# Recognition of an Azospirillum STAS domain protein by a nanobody

The target was a STAS domain-containing protein from Azospirillum, and the sequence used may represent a single domain of it.

Target sequence: MEDLRESVVVDCSGPMTLAKVDEARDRIRDSMKSARRIDIDCAEAVETSICFIQLLLAARKSAAGRGVALHVRQPISAALRDALERGGFVGAAGSPREAEEFWIGEP

The binder was a nanobody (VHH) of 120 residues, with this starting sequence: QVQLQESGGGLVQAGGSLRLSCAASGSLSSLNVVGWYRQAPGKQRELVAHSISGGGANYADSVKGRFTISRDNAKNTVYLQMNSLKPEDTAVYYCNAINANYYSPADDYWGQGTQVTVSS

Predicted structure:
Amino acid sequence: MEDLRESVVVDCSGPMTLAKVDEARDRIRDSMKSARRIDIDCAEAVETSICFIQLLLAARKSAAGRGVALHVRQPISAALRDALERGGFVGAAGSPREAEEFWIGEP
Amino acid sequence: QVQLQESGGGLVQAGGSLRLSCAASGSLSSLNVVGWYRQAPGKQRELVAHSISGGGANYADSVKGRFTISRDNAKNTVYLQMNSLKPEDTAVYYCNAINANYYSPADDYWGQGTQVTVSS
């Protein structure tokens, strides 16, 4: 059971197709009305694309503007971690510390 | 690290007013969302109000028009003015501060709470 007053979990399991990314976007948008934090569960996300990564970045900014934190649960799937590394979002020289903390948490 | 301490709770008759204060031991400058939550016995903790730095304030429907959140950055203090109090407002009130742009569980700060009791 989710605590709708403190957090809502958005489950991103399986292939993150365009349709699944759209569903995640809609769930996140709706959850901003009822929770102070949205927890994204990516432990079983596969076939992740730049579209999914960009969704979460845009959603974090939108949520923050409404006073809602968007938090990526640890651990993330290996597929998502690989996509983030290939895209330079984590592990790259000069990557912002906040970006790495967002995706993979504190070391 | 930031430590939060609430004060201003107490016993008040229905229709009365109280002002809660939340004093921070460190700077609130990076904590862009500050808010008040409450928990009645046997119930889950719920959002009462929050203030977004550079933005507006949001209120739970049950308190809208009766409660006002404000912030004094010079004093590192957040206030909750509570007017027209009802018995259903009886709860422990908690102050919370986060950086919603860069959320980390380690930087999700809560106070210890202050009791508000509204008698009929």
């Amino acid at each position: 059971m989710e605590d709708l007053r403190e957090s809502v979990v958005v489950d991103c399991s399986g292939p993150m197709t365009l349709a699944k990314v759209d569903e995640a976007r809609d769930r996140i948008r709706d959850s901003m009305k009822s929770a102070r934090r949205i927890d994204i569960d990516c432990a079983e996300a596969v076939e992740t694309s730049i579209c999914f990564i960009q969704l979460l970045l845009a959603a974090r900014k939108s949520a923050a503007g409404r006073g809602v934190a968007l938090h990526v649960r640890q651990p993330i799937s290996a597929a998502l971690r690989d996509a983030l590394e290939r895209g330079g979002f984590v592990g790259a020289a000069g990557s912002p510390r906040e970006a790495e903390e967002f995706w993979i948490g504190e070391p | 690290q930031v430590q939060l301490q609430e004060s201003g709770g107490g016993l008040v008759q229905a229709g009365g007013s109280l002002r809660l204060s939340c004093a921070a031991s460190g700077s609130l400058s990076s904590l862009n969302v500050v808010g008040w939550y409450r928990q009645a016995p046997g119930k889950q903790r719920e959002l009462v109000a929050h203030s977004i730095s550079g933005g507006g304030a949001n209120y739970a429907d049950s308190v809208k028009g009766r409660f006002t959140i404000s912030r004094d950055n010079a004093k590192n203090t957040v206030y909750l003015q509570m007017n027209s109090l009802k018995p259903e407002d009886t709860a422990v009130y908690y102050c919370n501060a986060i950086n919603a742009n860069y959320y980390s569980p380690a930087d999700d700060y809560w106070g210890q709470g202050t009791q508000v009791t509204v008698s009929s």

The site on the target included a helical stretch bearing R60, K61, A64 and R66, the following loop at G67, and a strand from A69 to H71. The basic pair R36 and R37 and the acidic E6 and E98 also belonged to it. Residues are numbered sequentially along each chain, without antibody conventions.

All structures and binding outcomes here came from computation, and none was measured. Each candidate was made from the best design so far, called the reference, and compared with it. Changes were carried forward only where stated.

## Y103L

Y103L in CDR3 greatly lowered predicted affinity. The tyrosine had hydrogen-bonded to target R37 and rested against R37, A69 and H71, whereas the leucine variant could not be placed reliably. Leucine is hydrophobic but lacks both ring and hydroxyl, so either or both probably mattered.

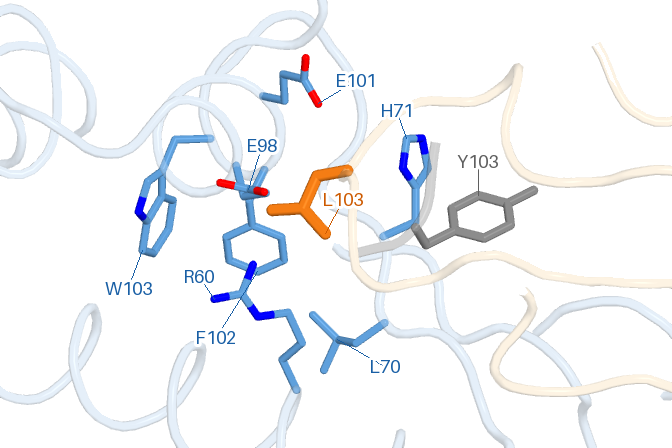
Y103L is overlaid on the reference pose near target R60, H71 and E98, with the old side chain gray, the new one orange and target residues blue. The close-ups each come from a single predicted structure, whose polar contacts are dashed; only those that persist from model to model count as bonds in the text.

## A100Y/S104D

The CDR3 candidate A100Y/S104D ranked far worse. Binder A100 had sat against target A64, while S104 only grazed target E106. No dependable binding mode emerged. Tyrosine may have crowded the helix, or aspartate may have been repelled by the glutamate.

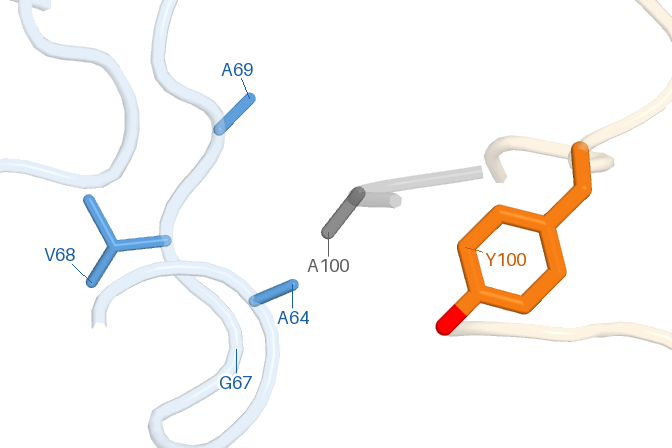
A100Y is overlaid on the reference pose beside target A64, G67 and A69.

## N32D/D108S

Predicted affinity decreased sharply with N32D/D108S, and the binder's position became uncertain. N32 in CDR1 had merely brushed target A64, but D108 in CDR3 had formed salt bridges with target R36 and R37. Losing that carboxylate was a plausible cause, although the new charge at 32 could have contributed.

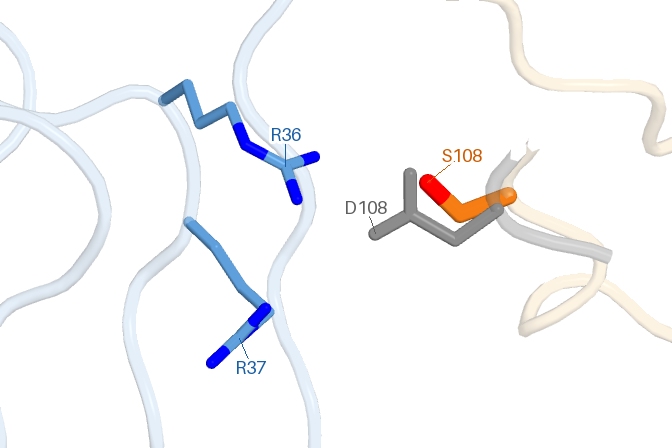
D108S is overlaid on the reference pose beside target R36 and R37.

## V33H/D108E

V33H/D108E was predicted to weaken binding, and gave no well-defined complex. V33 in CDR1 had lain against target G67, where histidine may have been too bulky. Glutamate kept the charge at binder position 108, but its extra length may have altered the pairing with target R36 and R37.

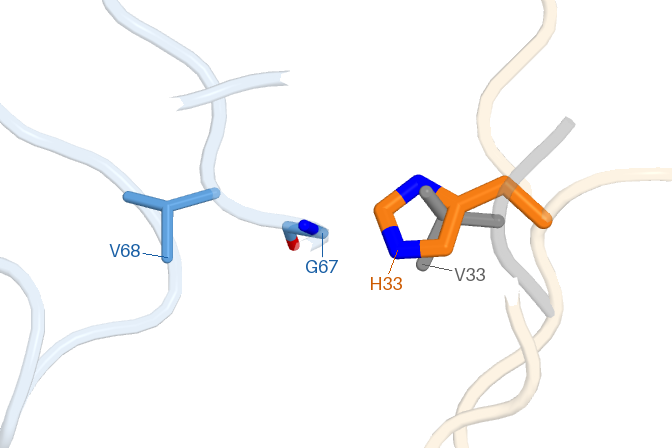
V33H is overlaid on the reference pose beside target G67 and V68.

## I52L/Y102W

The pair I52L/Y102W was predicted to be very harmful. I52 in CDR2 had contacted target R66 and G67, and Y102 in CDR3 had leaned on target E98. Both changes preserved general chemistry, suggesting a problem of shape, but there was no trustworthy pose to show where.

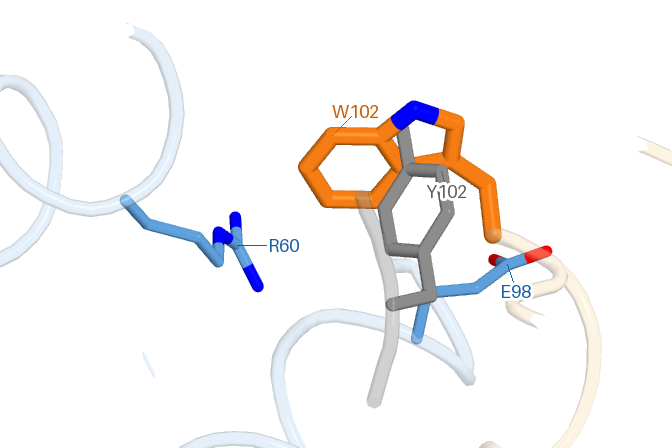
Y102W is overlaid on the reference pose near target R60 and E98.

## Y103R

With Y103R, predicted affinity was much lower and the placement was unreliable. The change removed the ring that had met target R37, A69 and H71. It also put a positive charge near target R37, which may have added repulsion.

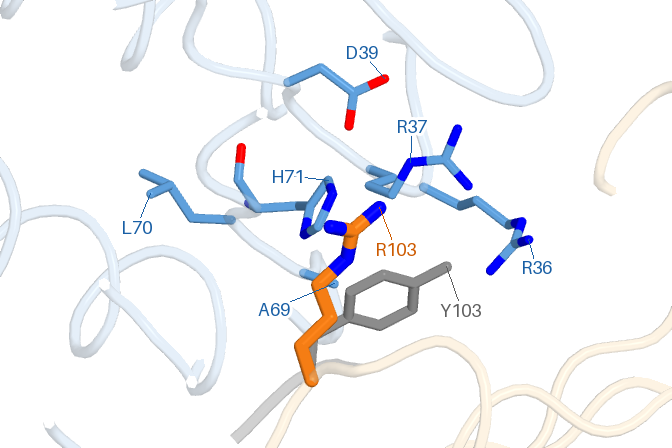
Y103R is overlaid on the reference pose near target R36, R37, A69 and H71.

## Y102R/A106M

Y102R/A106M increased predicted affinity and became the reference. Binder R102 kept the contact with target E98 and added salt bridges to target E98 and E101, despite lying near the positive R97. Neither alanine nor methionine at CDR3 position 106 touched the target consistently.

Elsewhere, salt bridges from binder R45 to target E6 and from binder D108 to target R37 disappeared. The new ion pairs plausibly outweighed these losses, although an indirect effect of M106 could not be excluded.

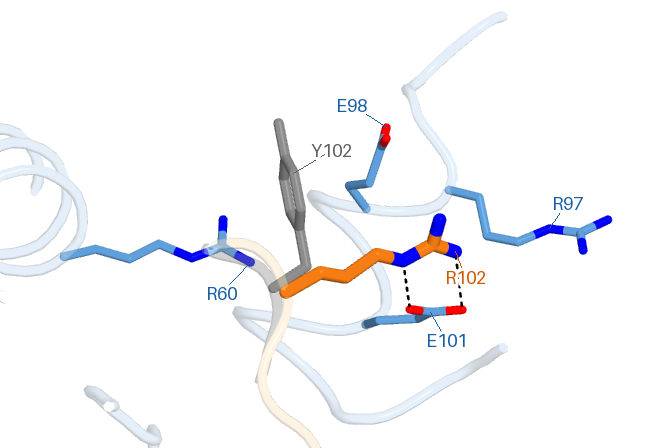
Y102R is shown with target R60, R97, E98 and E101.

## V33T/N96D

V33T/N96D ranked worse than the new reference, and the binder adopted a different pose. Its residue 33 exchanged contact with target G67 for a backbone hydrogen bond to target K33. In CDR3, N96 had hardly reached target R36, whereas D96 formed a salt bridge with target R66. These polar contacts apparently did not make up for leaving the earlier arrangement.

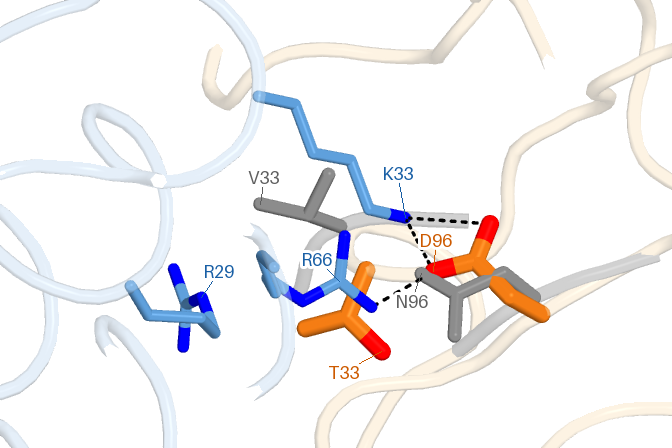
V33T/N96D is shown with target R29, K33 and R66, with the old binder overlaid on the new pose.

## R102E/P105T

A large decrease in predicted affinity followed R102E/P105T, and no credible complex remained. Reversing the charge at binder position 102 would be expected to turn attraction to target E98 and E101 into repulsion. Replacing P105 also removed a ring that had contacted target H71 and may have stiffened CDR3.

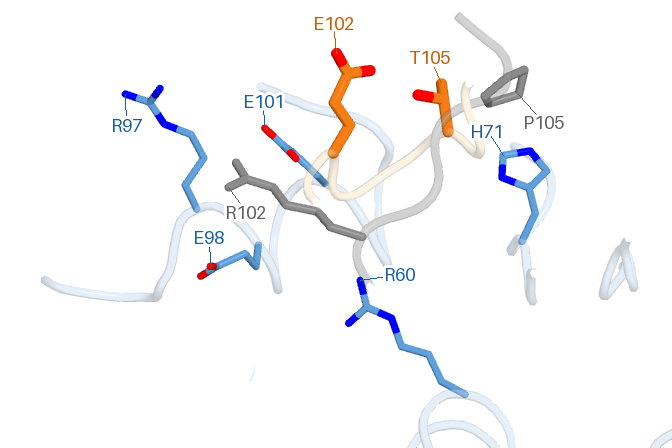
R102E/P105T is overlaid on the reference pose near target H71, R97, E98 and E101.

## H50R/Y103T

H50R/Y103T was predicted to weaken binding greatly, leaving the pose unresolved. H50 in CDR2 had rested on target G67, in a basic neighbourhood that might disfavor arginine. Threonine at binder position 103 was probably unable to span target R37, A69 and H71 as tyrosine had.

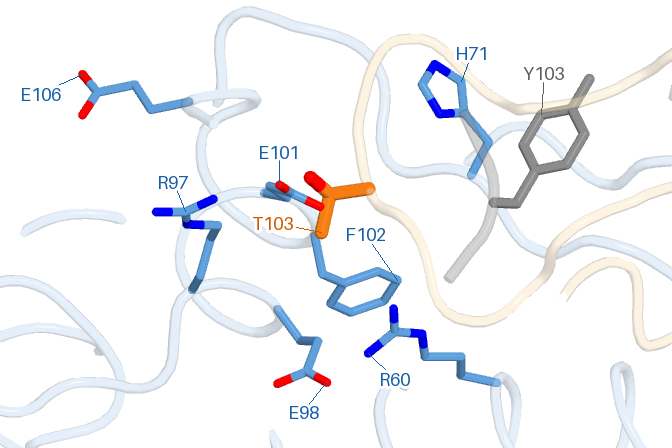
Y103T is overlaid on the reference pose near target R60, H71 and E98.

## Y103I

The single change Y103I ranked far worse and yielded no reliable orientation. Like leucine, isoleucine offered neither a side-chain hydrogen bond to target R37 nor a flat face for A69 and H71. This strengthened the inference that hydrophobicity alone was insufficient here.

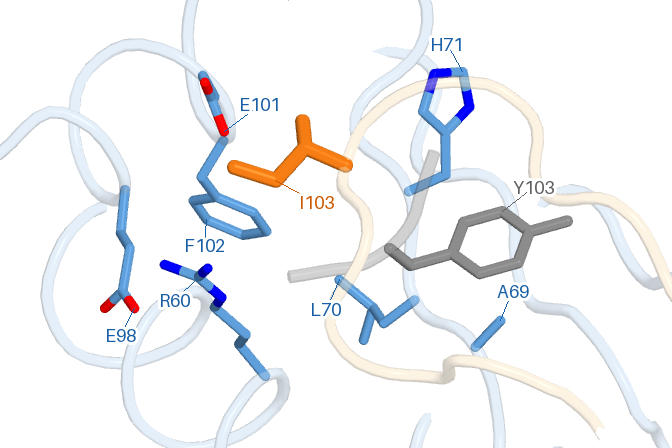
Y103I is shown with target R60, A69, H71 and E98.

## A100L/Y103N

Predicted affinity was far lower for A100L/Y103N, whose binding mode was uncertain. Leucine added bulk where binder A100 had met target A64. Asparagine can form hydrogen bonds, but lacks the reach and aromatic surface that Y103 had presented to target R37, A69 and H71. Either change could have been responsible.

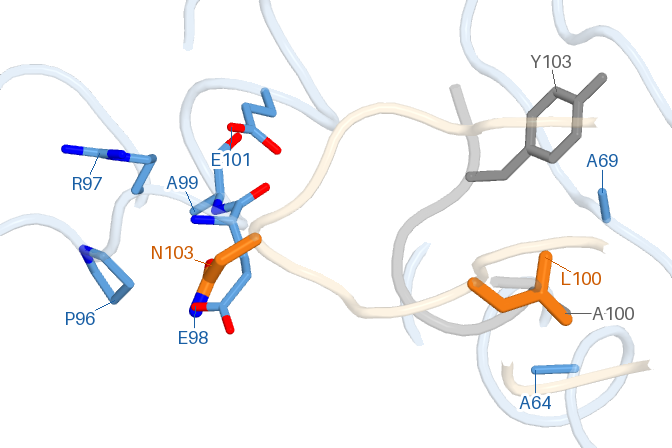
A100L/Y103N is overlaid on the reference pose near target A64, A69 and E98.

## N101S/D108Q

N101S/D108Q was predicted to be strongly harmful, with no settled pose. Binder N101 had made a backbone hydrogen bond to target R60, which serine could in principle retain. Neutral glutamine could not preserve the salt bridge from binder D108 to target R36, making that loss the likelier, though unproven, cause.

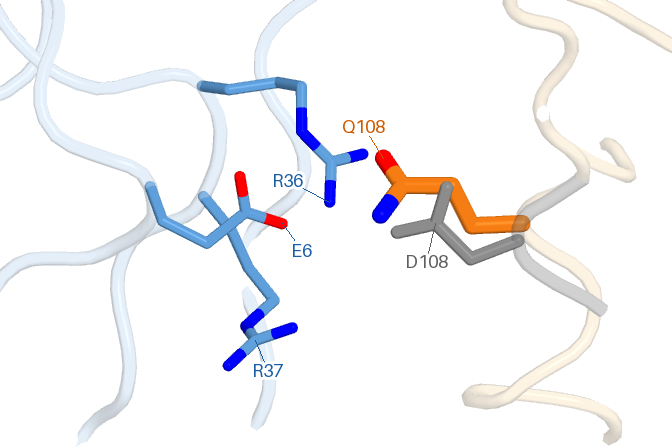
D108Q is overlaid on the reference pose beside target E6, R36 and R37.

## N101Y

N101Y was predicted to strengthen binding and was carried forward with Y102R/A106M. In place of the backbone hydrogen bond to target R60, this CDR3 residue now lay against target K61 and A64. The ring probably helped by covering the hydrocarbon part of the lysine and the alanine methyl group on the helix.

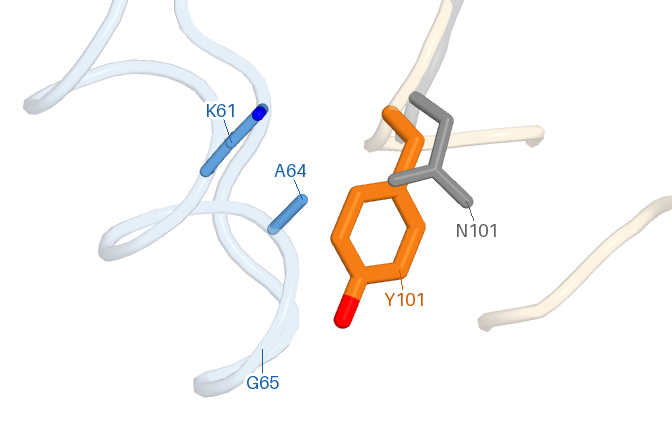
N101Y is shown with target K61, A64 and G65.

## N96D/A100Y

Against the updated reference, N96D/A100Y ranked far worse and could not be positioned with confidence. Binder N96 had by then been hydrogen-bonding to target R36, and A100 had still adjoined target A64. Crowding at 100 was again plausible, but N96D had also appeared in an earlier unfavorable pair.

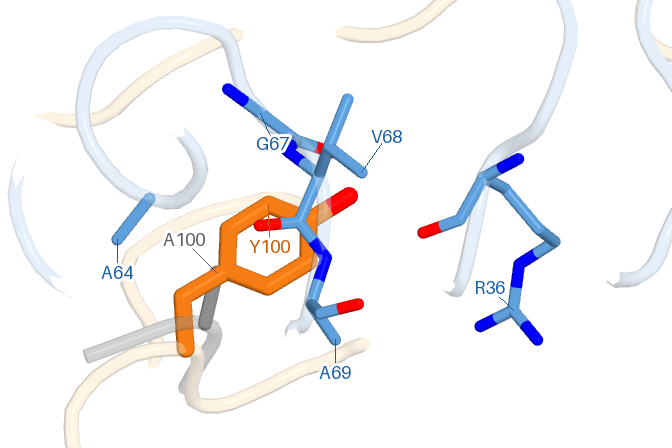
A100Y is overlaid on the reference pose near target R36, A64 and G67.

## R102L/Y103R

R102L/Y103R decreased predicted affinity steeply and left the complex ill-defined. Leucine could not maintain the salt bridge from binder R102 to target E101, and may have fitted differently against E98. Y103R removed the tyrosine facing target R37, A69 and H71, and its earlier result alone suggested that it could account for the drop.

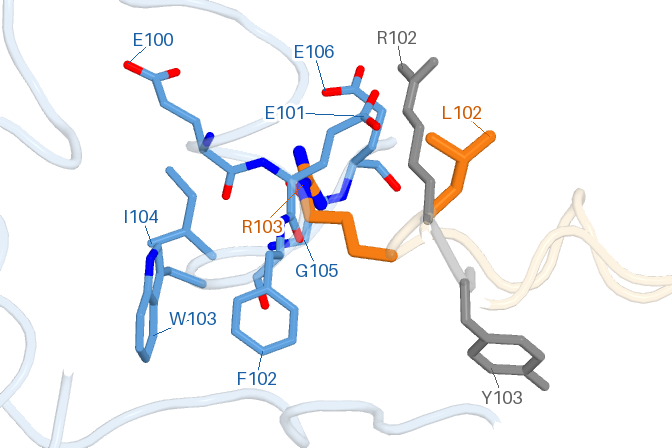
R102L/Y103R is overlaid on the reference pose near target E101, F102 and W103.

## I98Y/R102Y

Predicted affinity was higher with I98Y/R102Y, and both changes were kept. I98 in CDR3 had only skimmed target R36 and A69, whereas Y98 pressed against R36 and hydrogen-bonded to the backbone of target G67. Binder position 102 regained its original tyrosine, keeping contact with target E98 but giving up the salt bridge to E101.

Binder A100 also gained contact with target G67, and Y101 gained packing and a backbone hydrogen bond with target R60. Binder Y37 and N96 lost their hydrogen bonds to target R36. The longer reach of Y98 was a plausible source of the gain, but neither change was tested alone.

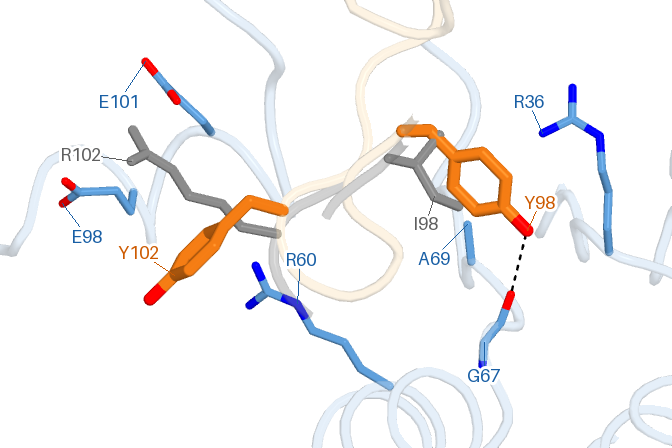
I98Y/R102Y is shown with target R36, R60, G67, E98 and E101.

## The final design

The best design was I98Y/N101Y/A106M. It ranked far better than the start, although its predicted interface was only moderately confident.

Final sequence: QVQLQESGGGLVQAGGSLRLSCAASGSLSSLNVVGWYRQAPGKQRELVAHSISGGGANYADSVKGRFTISRDNAKNTVYLQMNSLKPEDTAVYYCNAYNAYYYSPMDDYWGQGTQVTVSS

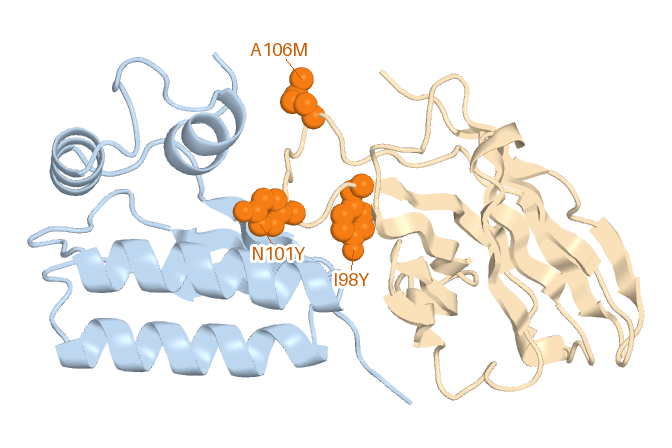
The whole final complex is shown with the target pale blue, the binder pale orange and the side chains of I98Y/N101Y/A106M as orange spheres.

## What this target wants from a binder

The predictions favored an interface carried mainly by a tyrosine-rich CDR3. Binder Y103 met target R37, A69 and H71, and every candidate that replaced it ranked far worse. Y101, covering target R60, K61 and A64, was the only change predicted to help on its own. Y98, reaching target R36 and G67, had support from a paired change.

Binder position 102, facing target E98, accommodated tyrosine or arginine. The predictions also favored keeping a small alanine at 100 against target A64, proline at 105 against H71, aspartate at 108 opposite R36, and the aliphatic V33 and I52 beside G67. Those preferences rested on paired changes and were less certain, and M106 had no demonstrated role.

The changes to avoid, by these predictions, were any loss of the binder's Y103 and, more tentatively, added bulk at 100, negative charge at 96 or 102, and removal of the charge at 108.